Interviewer: The target is a cobalamin-binding protein from a Candidatus Bathyarchaeota archaeon, with this sequence: MPNQNLENLIECVVQLDLRSAKSLVEKLLDEGVDPYTIITEGLSKGMERVGIRYEKGEYFLSELLAATAVMKGAMKILEPHIKIEQKKKGTIVIGTVRGDLHDVGKNIFMGLAQAAGFNVIDLGVDVPTERFVEAVRQYRPDILGMSALITTTIDEMEIVIKALESSGLRNSVKVILGGAPVTGEFGKSIGADAAVNDAMTGLRICSRWIDESKTK

The starting design is a 71-residue minibinder: QLRFDSLAEALEQLFRTAYAAGLVRPKSRKTWTKDEAEELARAITDEFGGFDVSMVRTEDGRWRLYVRPKR

Backbone model:
């Protein structure tokens, strides 16, 4: 059965209600809910919805700062109950493509991936094609993530993928795309391995790719 | 070990840059009760040491946060 307190926690994060979020985390722990589930099915989903509201102009940057404070407050309660994974799951290189300065969704995904045990290398925003290629060559990541929020900048994603092909690097890395204008159909058309519109779905895919690479 | 440190750093840098350019509204869109706003303002200043957070009362008795970079 769906856990009602997980649903309530999502709403507390969306409403930027620090006190209630902390109380619900404590209640979920007392109910025996796994801390990883609380993070992924509660806090992260809530944060993703906050990010969407910011991208739509419903929330301002002050709401994003507040949401991050809510998340960190909730995490302080969870930290004593988390067994930190000792070996890293894999390496992700991520950036926002050239001409695009939006990084909220990227940074939410990055924070979630770090929490899940990934080594994350952030190239930042407005990243030139050459920087993505050099990063893949230098760091040999398992996954390359690209973000865009502006419809005119998503074309840069194809340019990067073609540059990886031209450099002989395309098959060494899984490519995941993110951002509101990015569809699954677009991602497939340019040769990406996945395209997602929410950070939790993105994390789940990345974890699956790593798990698949280990099972031979 | 705090898993959201890189997110906090990125948001702080974005806010400072956008604020300096006049592209940010420092007053929040959302409102809270007084006690909620006080607790959240404290949490923001604890996690983002480079900001001042003050509270602005609305006509309906609720409160907005006013977030500005420290100088």
């Amino acid at each position: 059965m769906p856990n009602q307190n997980l649903e309530n926690l999502i709403e507390c994060v969306v409403q930027l209600d620090l006190r209630s979020a902390k109380s619900l985390v404590e209640k979920l722990l007392d109910e025996g809910v796994d801390p990883y589930t609380i993070i992924t099915e509660g806090l992260s989903k809530g944060m993703e919805r906050v990010g969407i509201r910011y991208e739509k102009g419903e929330y301002f940057l002050s709401e994003l700062l507040a949401a991050t404070a809510v998340m960190k407050g909730a995490m302080k309660i969870l930290e004593p109950h988390i067994k930190i994974e000792q070996k890293k799951k894999g390496t992700i290189v991520i950036g926002t493509v050239r001409g695009d300065l939006h990084d909220v969704g990227k940074n939410i995904f990055m924070g979630l991936a770090q929490a899940a045990g990934f080594n994350v290398i952030d190239l930042g925003v407005d990243v030139p094609t050459e920087r993505f290629v050099e990063a893949v060559r230098q760091y040999r990541p398992d996954i390359l993530g690209m973000s865009a929020l502006i419809t005119t900048t998503i074309d840069e994603m194809e340019i990067v993928i073609k540059a990886l092909e031209s450099s002989g690097l395309r098959n060494s890395v899984k490519v995941i795309l993110g951002g509101a204008p990015v569809t699954g159909e677009f991602g497939k058309s340019i040769g990406a391995d996945a395209a997602v519109n929410d950070a939790m779905t993105g994390l789940r895919i990345c974890s699956r790719w790593i798990d698949e690479s280990k099972t031979k | 070990q705090l898993r959201f440190d890189s997110l906090a750093e990125a948001l702080e840098q974005l806010f400072r840059t956008a604020y300096a350019a006049g592209l940010v509204r420092p007053k929040s869109r959302k409102t809270w009760t007084k006690d909620e706003a006080e607790e959240l303002a404290r949490a923001i200043t604890d996690e983002f040491g480079g900001f001042d957070v003050s509270m602005v009362r609305t006509e309906d008795g609720r409160w907005r946060l006013y977030v500005r970079p420290k100088r």

How does it sit?

Designer: Its first helix lays Phe4, Leu11, Leu14 and Phe15 along a largely nonpolar target surface running from Leu61 to Met75. A loop grips target Phe60 and Glu63, and the second helix brings acidic side chains to target Arg19, Lys22, Lys72 and Lys76. Every structure and outcome here is computed, not measured.

Interviewer: Take that as the reference. Is a candidate with Q1E, R29M and E47K worse at binding?

Designer: Yes, it is predicted to be far worse, with no reliable pose. In the reference, binder Arg29 hydrogen-bonds to the backbone of target Gly57, and Glu47 forms salt bridges with target Lys72 and Lys76. A lysine facing those lysines plausibly repels them, though the three changes cannot be separated.

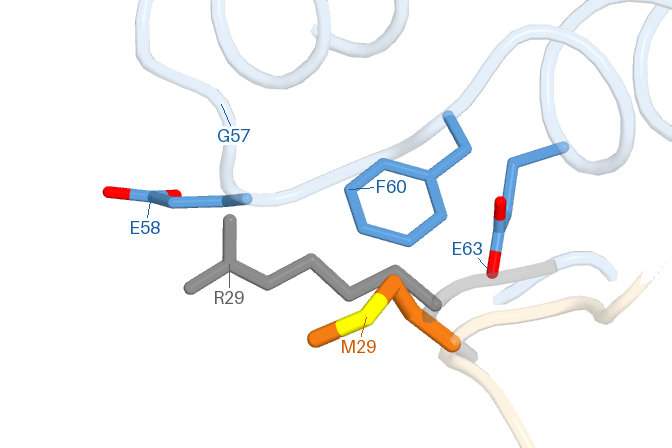
R29M near target Gly57, Phe60 and Glu63, with the old side chain gray, the new one orange and target residues blue. The close-ups each come from a single predicted structure, whose polar contacts are dashed; a bond that most other predictions lack is treated as absent in the text.

Interviewer: What does R29L alone do to complex formation?

Designer: Complex formation is predicted to be disfavoured. Leucine keeps the contacts with target Phe60 and Glu63, but its side chain cannot hydrogen-bond to Gly57. Binder Arg3 and Ser6 also lose hydrogen bonds, so the cost may not be purely local.

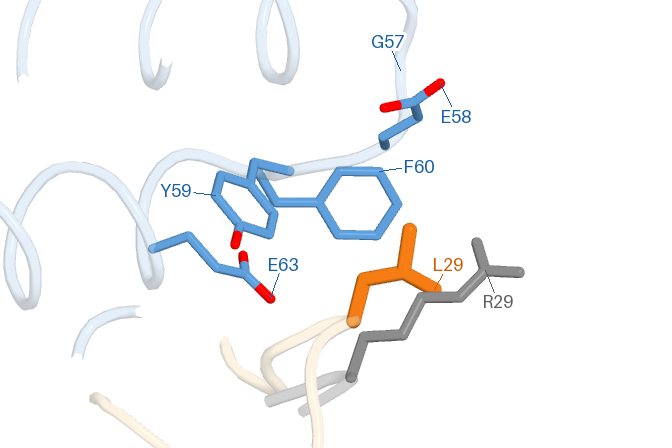
R29L beside target Gly57, Phe60 and Glu63.

Interviewer: In which direction do D35M, F48N and F51S push binding?

Designer: Downward, by prediction, and no dependable pose emerges. Binder Asp35 only grazes the target, but both phenylalanines cover target Leu65, and Phe48 also meets Thr68. Smaller polar replacements probably leave that patch poorly covered.

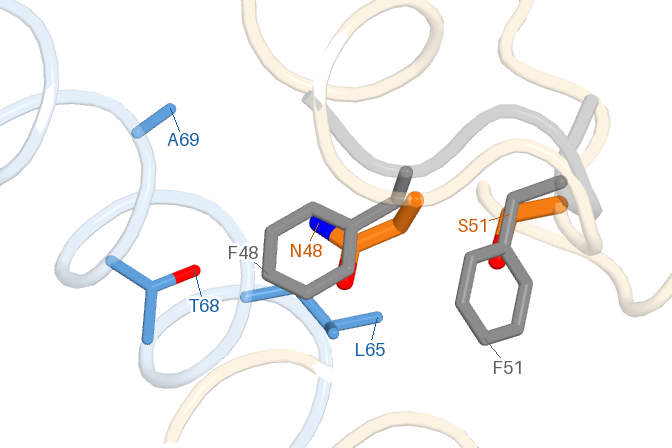
F48N and F51S with target Leu65, Thr68 and Ala69.

Interviewer: What is the expected affinity change for S6R?

Designer: An expected increase. Serine in the first helix offers just a hydrogen bond to target Gln114. Arginine keeps such a bond and lays its long chain against target Met110, Gly111 and Gln114, while binder Leu7 and Leu14 gain packing. That broader coverage may explain the gain. This becomes the reference.

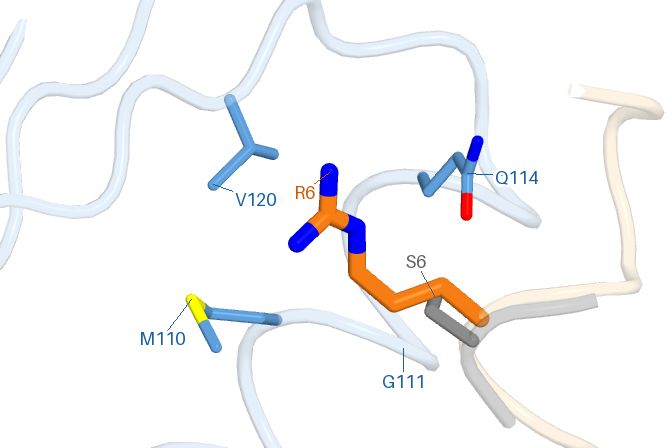
S6R among target Met110, Gly111, Gln114 and Val120.

Interviewer: Would R3N with L7M make the binder worse or better?

Designer: Worse, as modelled. Methionine adds target Met47 and Thr68 to the residues Leu7 touches. However, asparagine loses Arg3's contact with target Ile39 and moves its hydrogen bond from the Ala115 backbone to that of Gln114. Binder Arg6 also loses its bond to Gln114. Those losses may outweigh the extra packing.

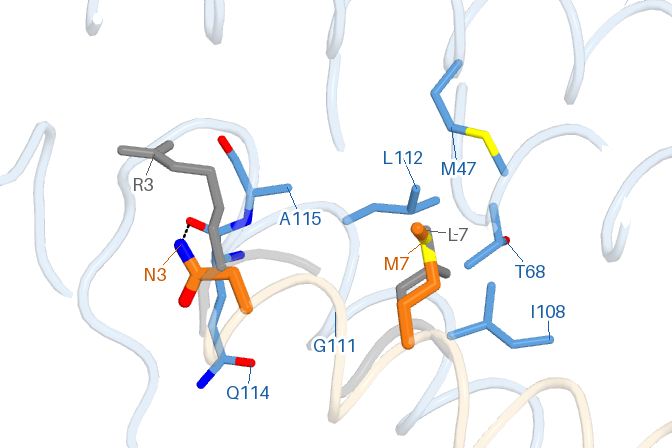
R3N and L7M near target Met47, Thr68, Gln114 and Ala115.

Interviewer: How does a candidate with L7M, L11F and F48M compare?

Designer: It is predicted to bind more tightly. Binder Met7 reaches target Met47, Thr68, Met71 and Ala115. Phe11 keeps leucine's contact with target Leu64 and adds Met47, Gly111 and Leu112. Met48, in a loop, still covers target Leu65 and Thr68 and adds Ala69. Together they seem to fill this nonpolar surface better, and all three enter the reference.

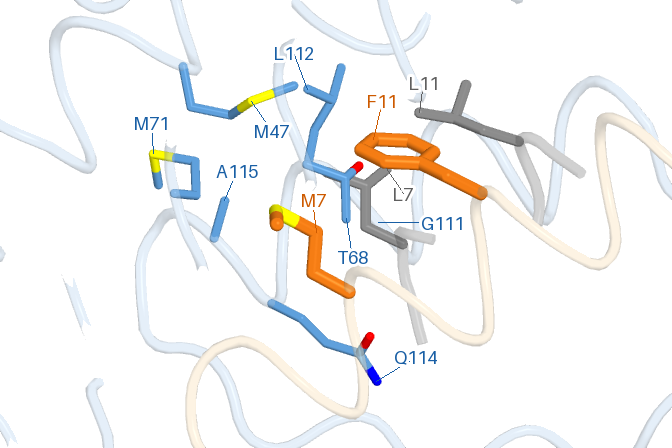
L7M and L11F against target Met47, Thr68, Met71, Gly111 and Leu112.

Interviewer: Is a candidate with Q1S and S28T worse?

Designer: Yes, the prediction is worse. The binder's first residue, previously without a steady partner, meets target Met75 and Glu79. In the loop, threonine rests on target Ser62 and Glu63, which serine only brushes. Elsewhere, binder Arg6 loses a hydrogen bond to the target's Val120 backbone. With gains and losses mixed, the contacts give no clear explanation.

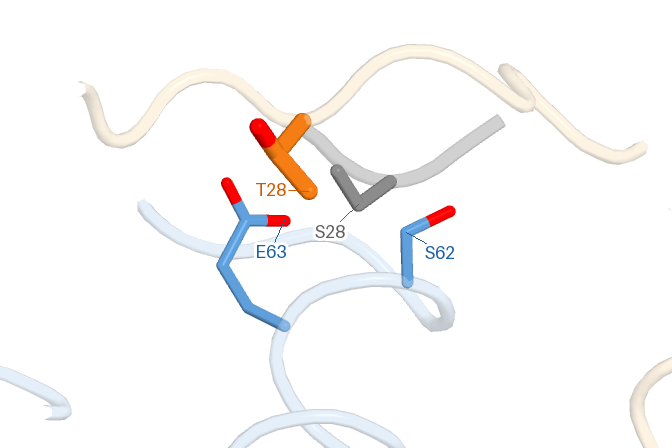
S28T beside target Ser62 and Glu63.

Interviewer: What about complex formation with R3N alone?

Designer: It is predicted to be disfavoured. In this reference, binder Arg3 touches target Ile39 and hydrogen-bonds to Ser44. Asparagine does neither and merely skims target Met75, so reach seems to matter in this setting.

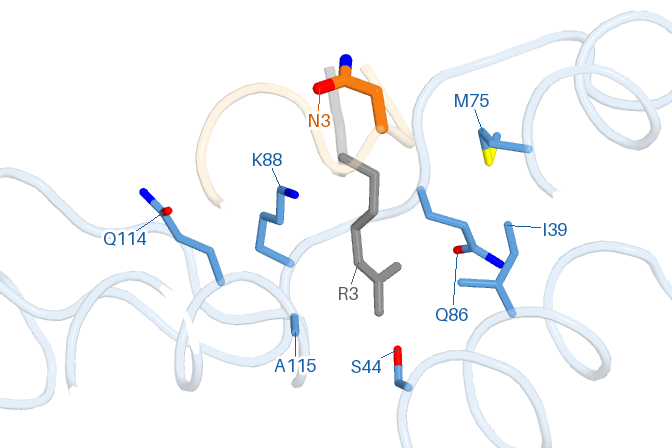
R3N with target Ile39, Ser44 and Met75.

Interviewer: Which way do F4M and S28T push binding?

Designer: Sharply downward, in the prediction. Binder Phe4 touches target Leu43, Met71, Met75 and Ala115. Methionine trades the last two for Ile39 and Ser44, while Thr28 again meets target Ser62 and Glu63. Binder Arg6 and Met7 lose contacts too, suggesting a less well seated first helix, though neither change is isolated.

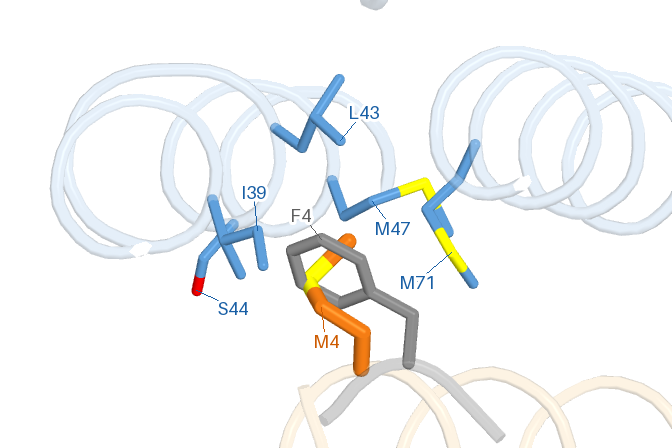
F4M near target Ile39, Leu43, Ser44 and Met71, with the old binder laid onto the new pose.

Interviewer: What affinity change is expected from F4P, E39A and E47D?

Designer: A large predicted decrease. Proline keeps only target Met71 and Met75 and may distort the start of the helix. In the second helix, Ala39 gives up a salt bridge to target Arg19. The shorter Asp47 retains the bridge to target Lys76 but loses its packing there and its contacts with Lys72. Any of these could contribute.

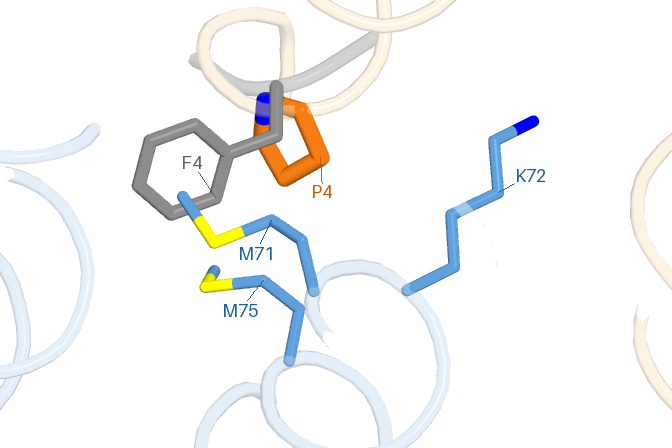
F4P by target Met71, Lys72 and Met75, with the old binder laid onto the new pose.

Interviewer: Would A8G, F11Q and I44F make it worse or better?

Designer: Much worse, as computed, with no trustworthy pose. Binder Ala8 hardly meets the target, but glycine tends to weaken helices. Glutamine puts a polar group where Phe11 lies among target Met47, Leu64 and Leu112. Phenylalanine may crowd the spot where Ile44 meets target Leu65 and Ala66. These remain possibilities only.

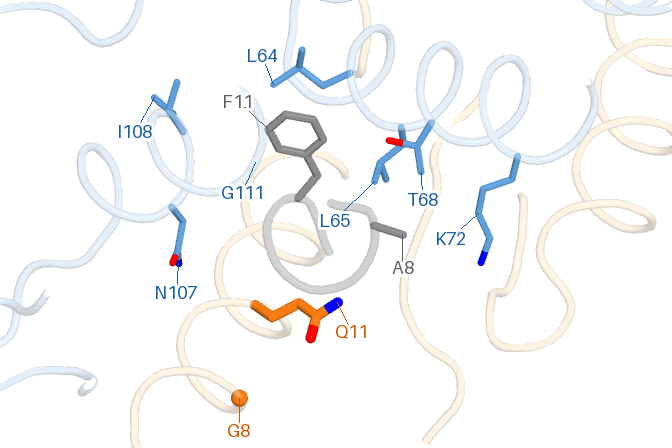
F11Q and A8G near target Leu64, Thr68 and Gly111, with the variant laid onto the earlier design's pose.

Interviewer: How does a candidate with L14A and S28T bind?

Designer: It is predicted to bind far more tightly. Binder Leu14 touches target Leu61, Val104 and Ile108, whereas alanine keeps only Val104. Thr28 settles on target Ser62 and Glu63, and binder Arg3 gains packing on target Gln114, Ala115 and Gly117. Perhaps less bulk lets the helix seat better. S28T also appears in two poorer candidates, which points toward L14A, but neither is tried alone. Both join the reference.

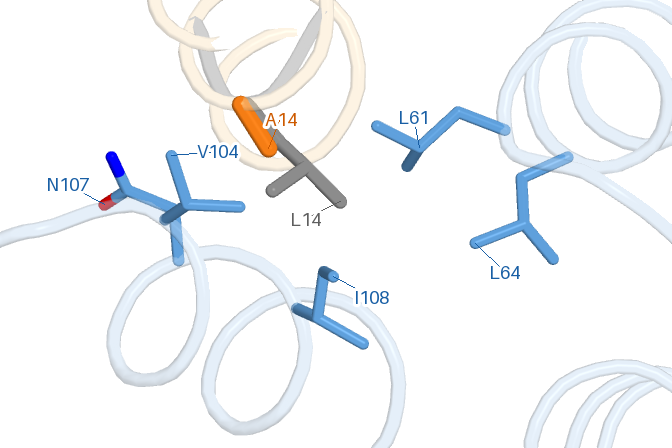
L14A facing target Leu61, Val104 and Ile108.

Interviewer: Is a candidate with R3N and R29V worse?

Designer: No, it is predicted to be about equivalent, so the reference stays. Asparagine loses the hydrogen bond to target Ser44 and most of Arg3's packing. Valine drops target Glu58 but keeps Phe60 and the backbone bond to Glu63. Arg29 already lacks its Gly57 bond here, so it may have less to lose. Why R3N is now tolerated is unclear.

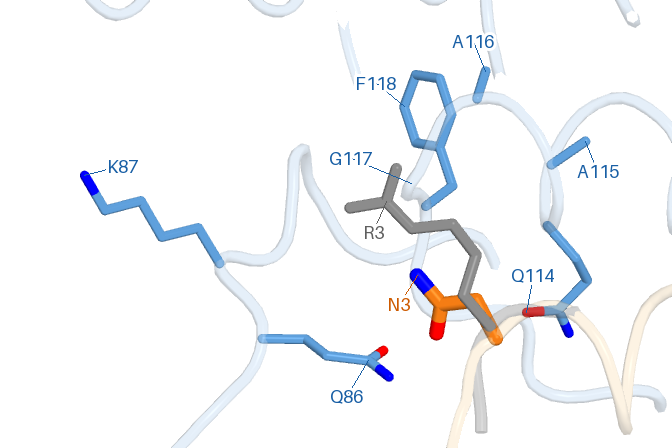
R3N near target Gln114, Gly117 and Phe118.

Interviewer: What do F11Y, R29M and K30A do to complex formation?

Designer: It is predicted to be strongly disfavoured. Tyrosine loses Phe11's contacts with target Ile108, Gly111 and Leu112, perhaps because its hydroxyl suits that nonpolar site poorly. Met29 keeps target Phe60 but drops Glu58. Ala30 loses lysine's hydrogen bond to target Gln15 and its packing on Gln15, Tyr59 and Glu63. Binder Arg3 loses contacts as well, and no single cause stands out.

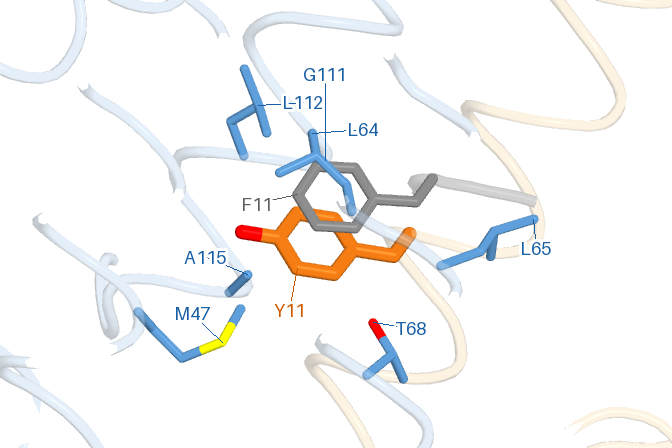
F11Y among target Met47, Leu64, Gly111 and Leu112.

Interviewer: In which direction does F4V push binding?

Designer: Nowhere much; predicted binding stays put, and so does the reference. Valine loses target Ile39, Leu43 and Ala115, keeps Met71 and Met75, and adds Lys72. An aromatic ring therefore seems dispensable here, and its loss alone may not explain the methionine and proline candidates.

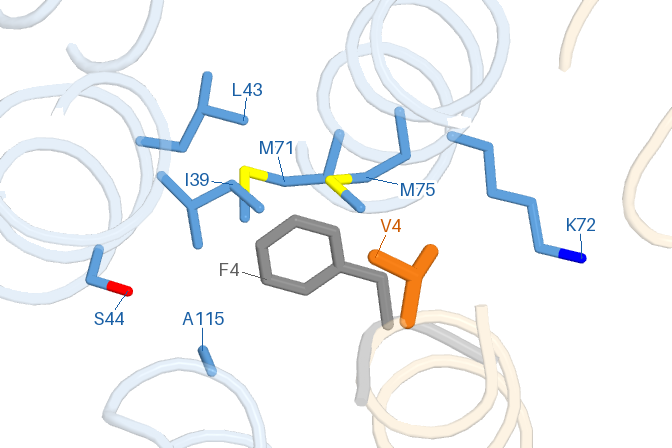
F4V with target Leu43, Met71, Lys72 and Met75.

Interviewer: Which design comes out best overall?

Designer: The one carrying S6R, L7M, L11F, L14A, S28T and F48M. It is predicted to bind far better than the start, with a confidently modelled interface. Its sequence is: QLRFDRMAEAFEQAFRTAYAAGLVRPKTRKTWTKDEAEELARAITDEMGGFDVSMVRTEDGRWRLYVRPKR

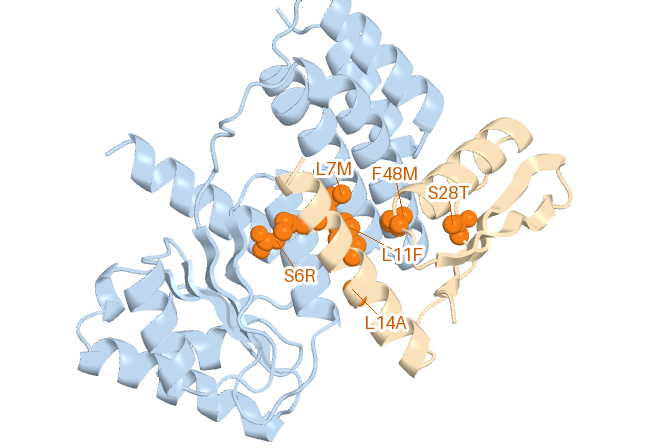
The final complex, with the target pale blue, the binder pale orange and side chains that differ from the start as orange spheres.

Interviewer: So what does this target want from a binder?

Designer: The predictions favor a nonpolar centre: binder Met7 and Phe11 against target Met47, Gly111 and their neighbours, with Phe15, Met48 and Phe51 covering target Leu65. Position 4 takes phenylalanine or valine, and a small residue at 14, paired with Thr28, suits the end by target Val104.

At the rim they favor long polar side chains. The clearest case is binder Arg6 beside target Gln114, while the value of Arg3 and Arg29 depends on context. The best design also keeps Lys30 against target Gln15, and Glu39 and Glu47 facing the target's basic residues.

Polar groups at binder positions 11, 48 and 51, a positive charge at 47, and glycine or proline in the first helix look best avoided, although that evidence comes from combined changes. Extra contacts alone do not guarantee better predicted binding.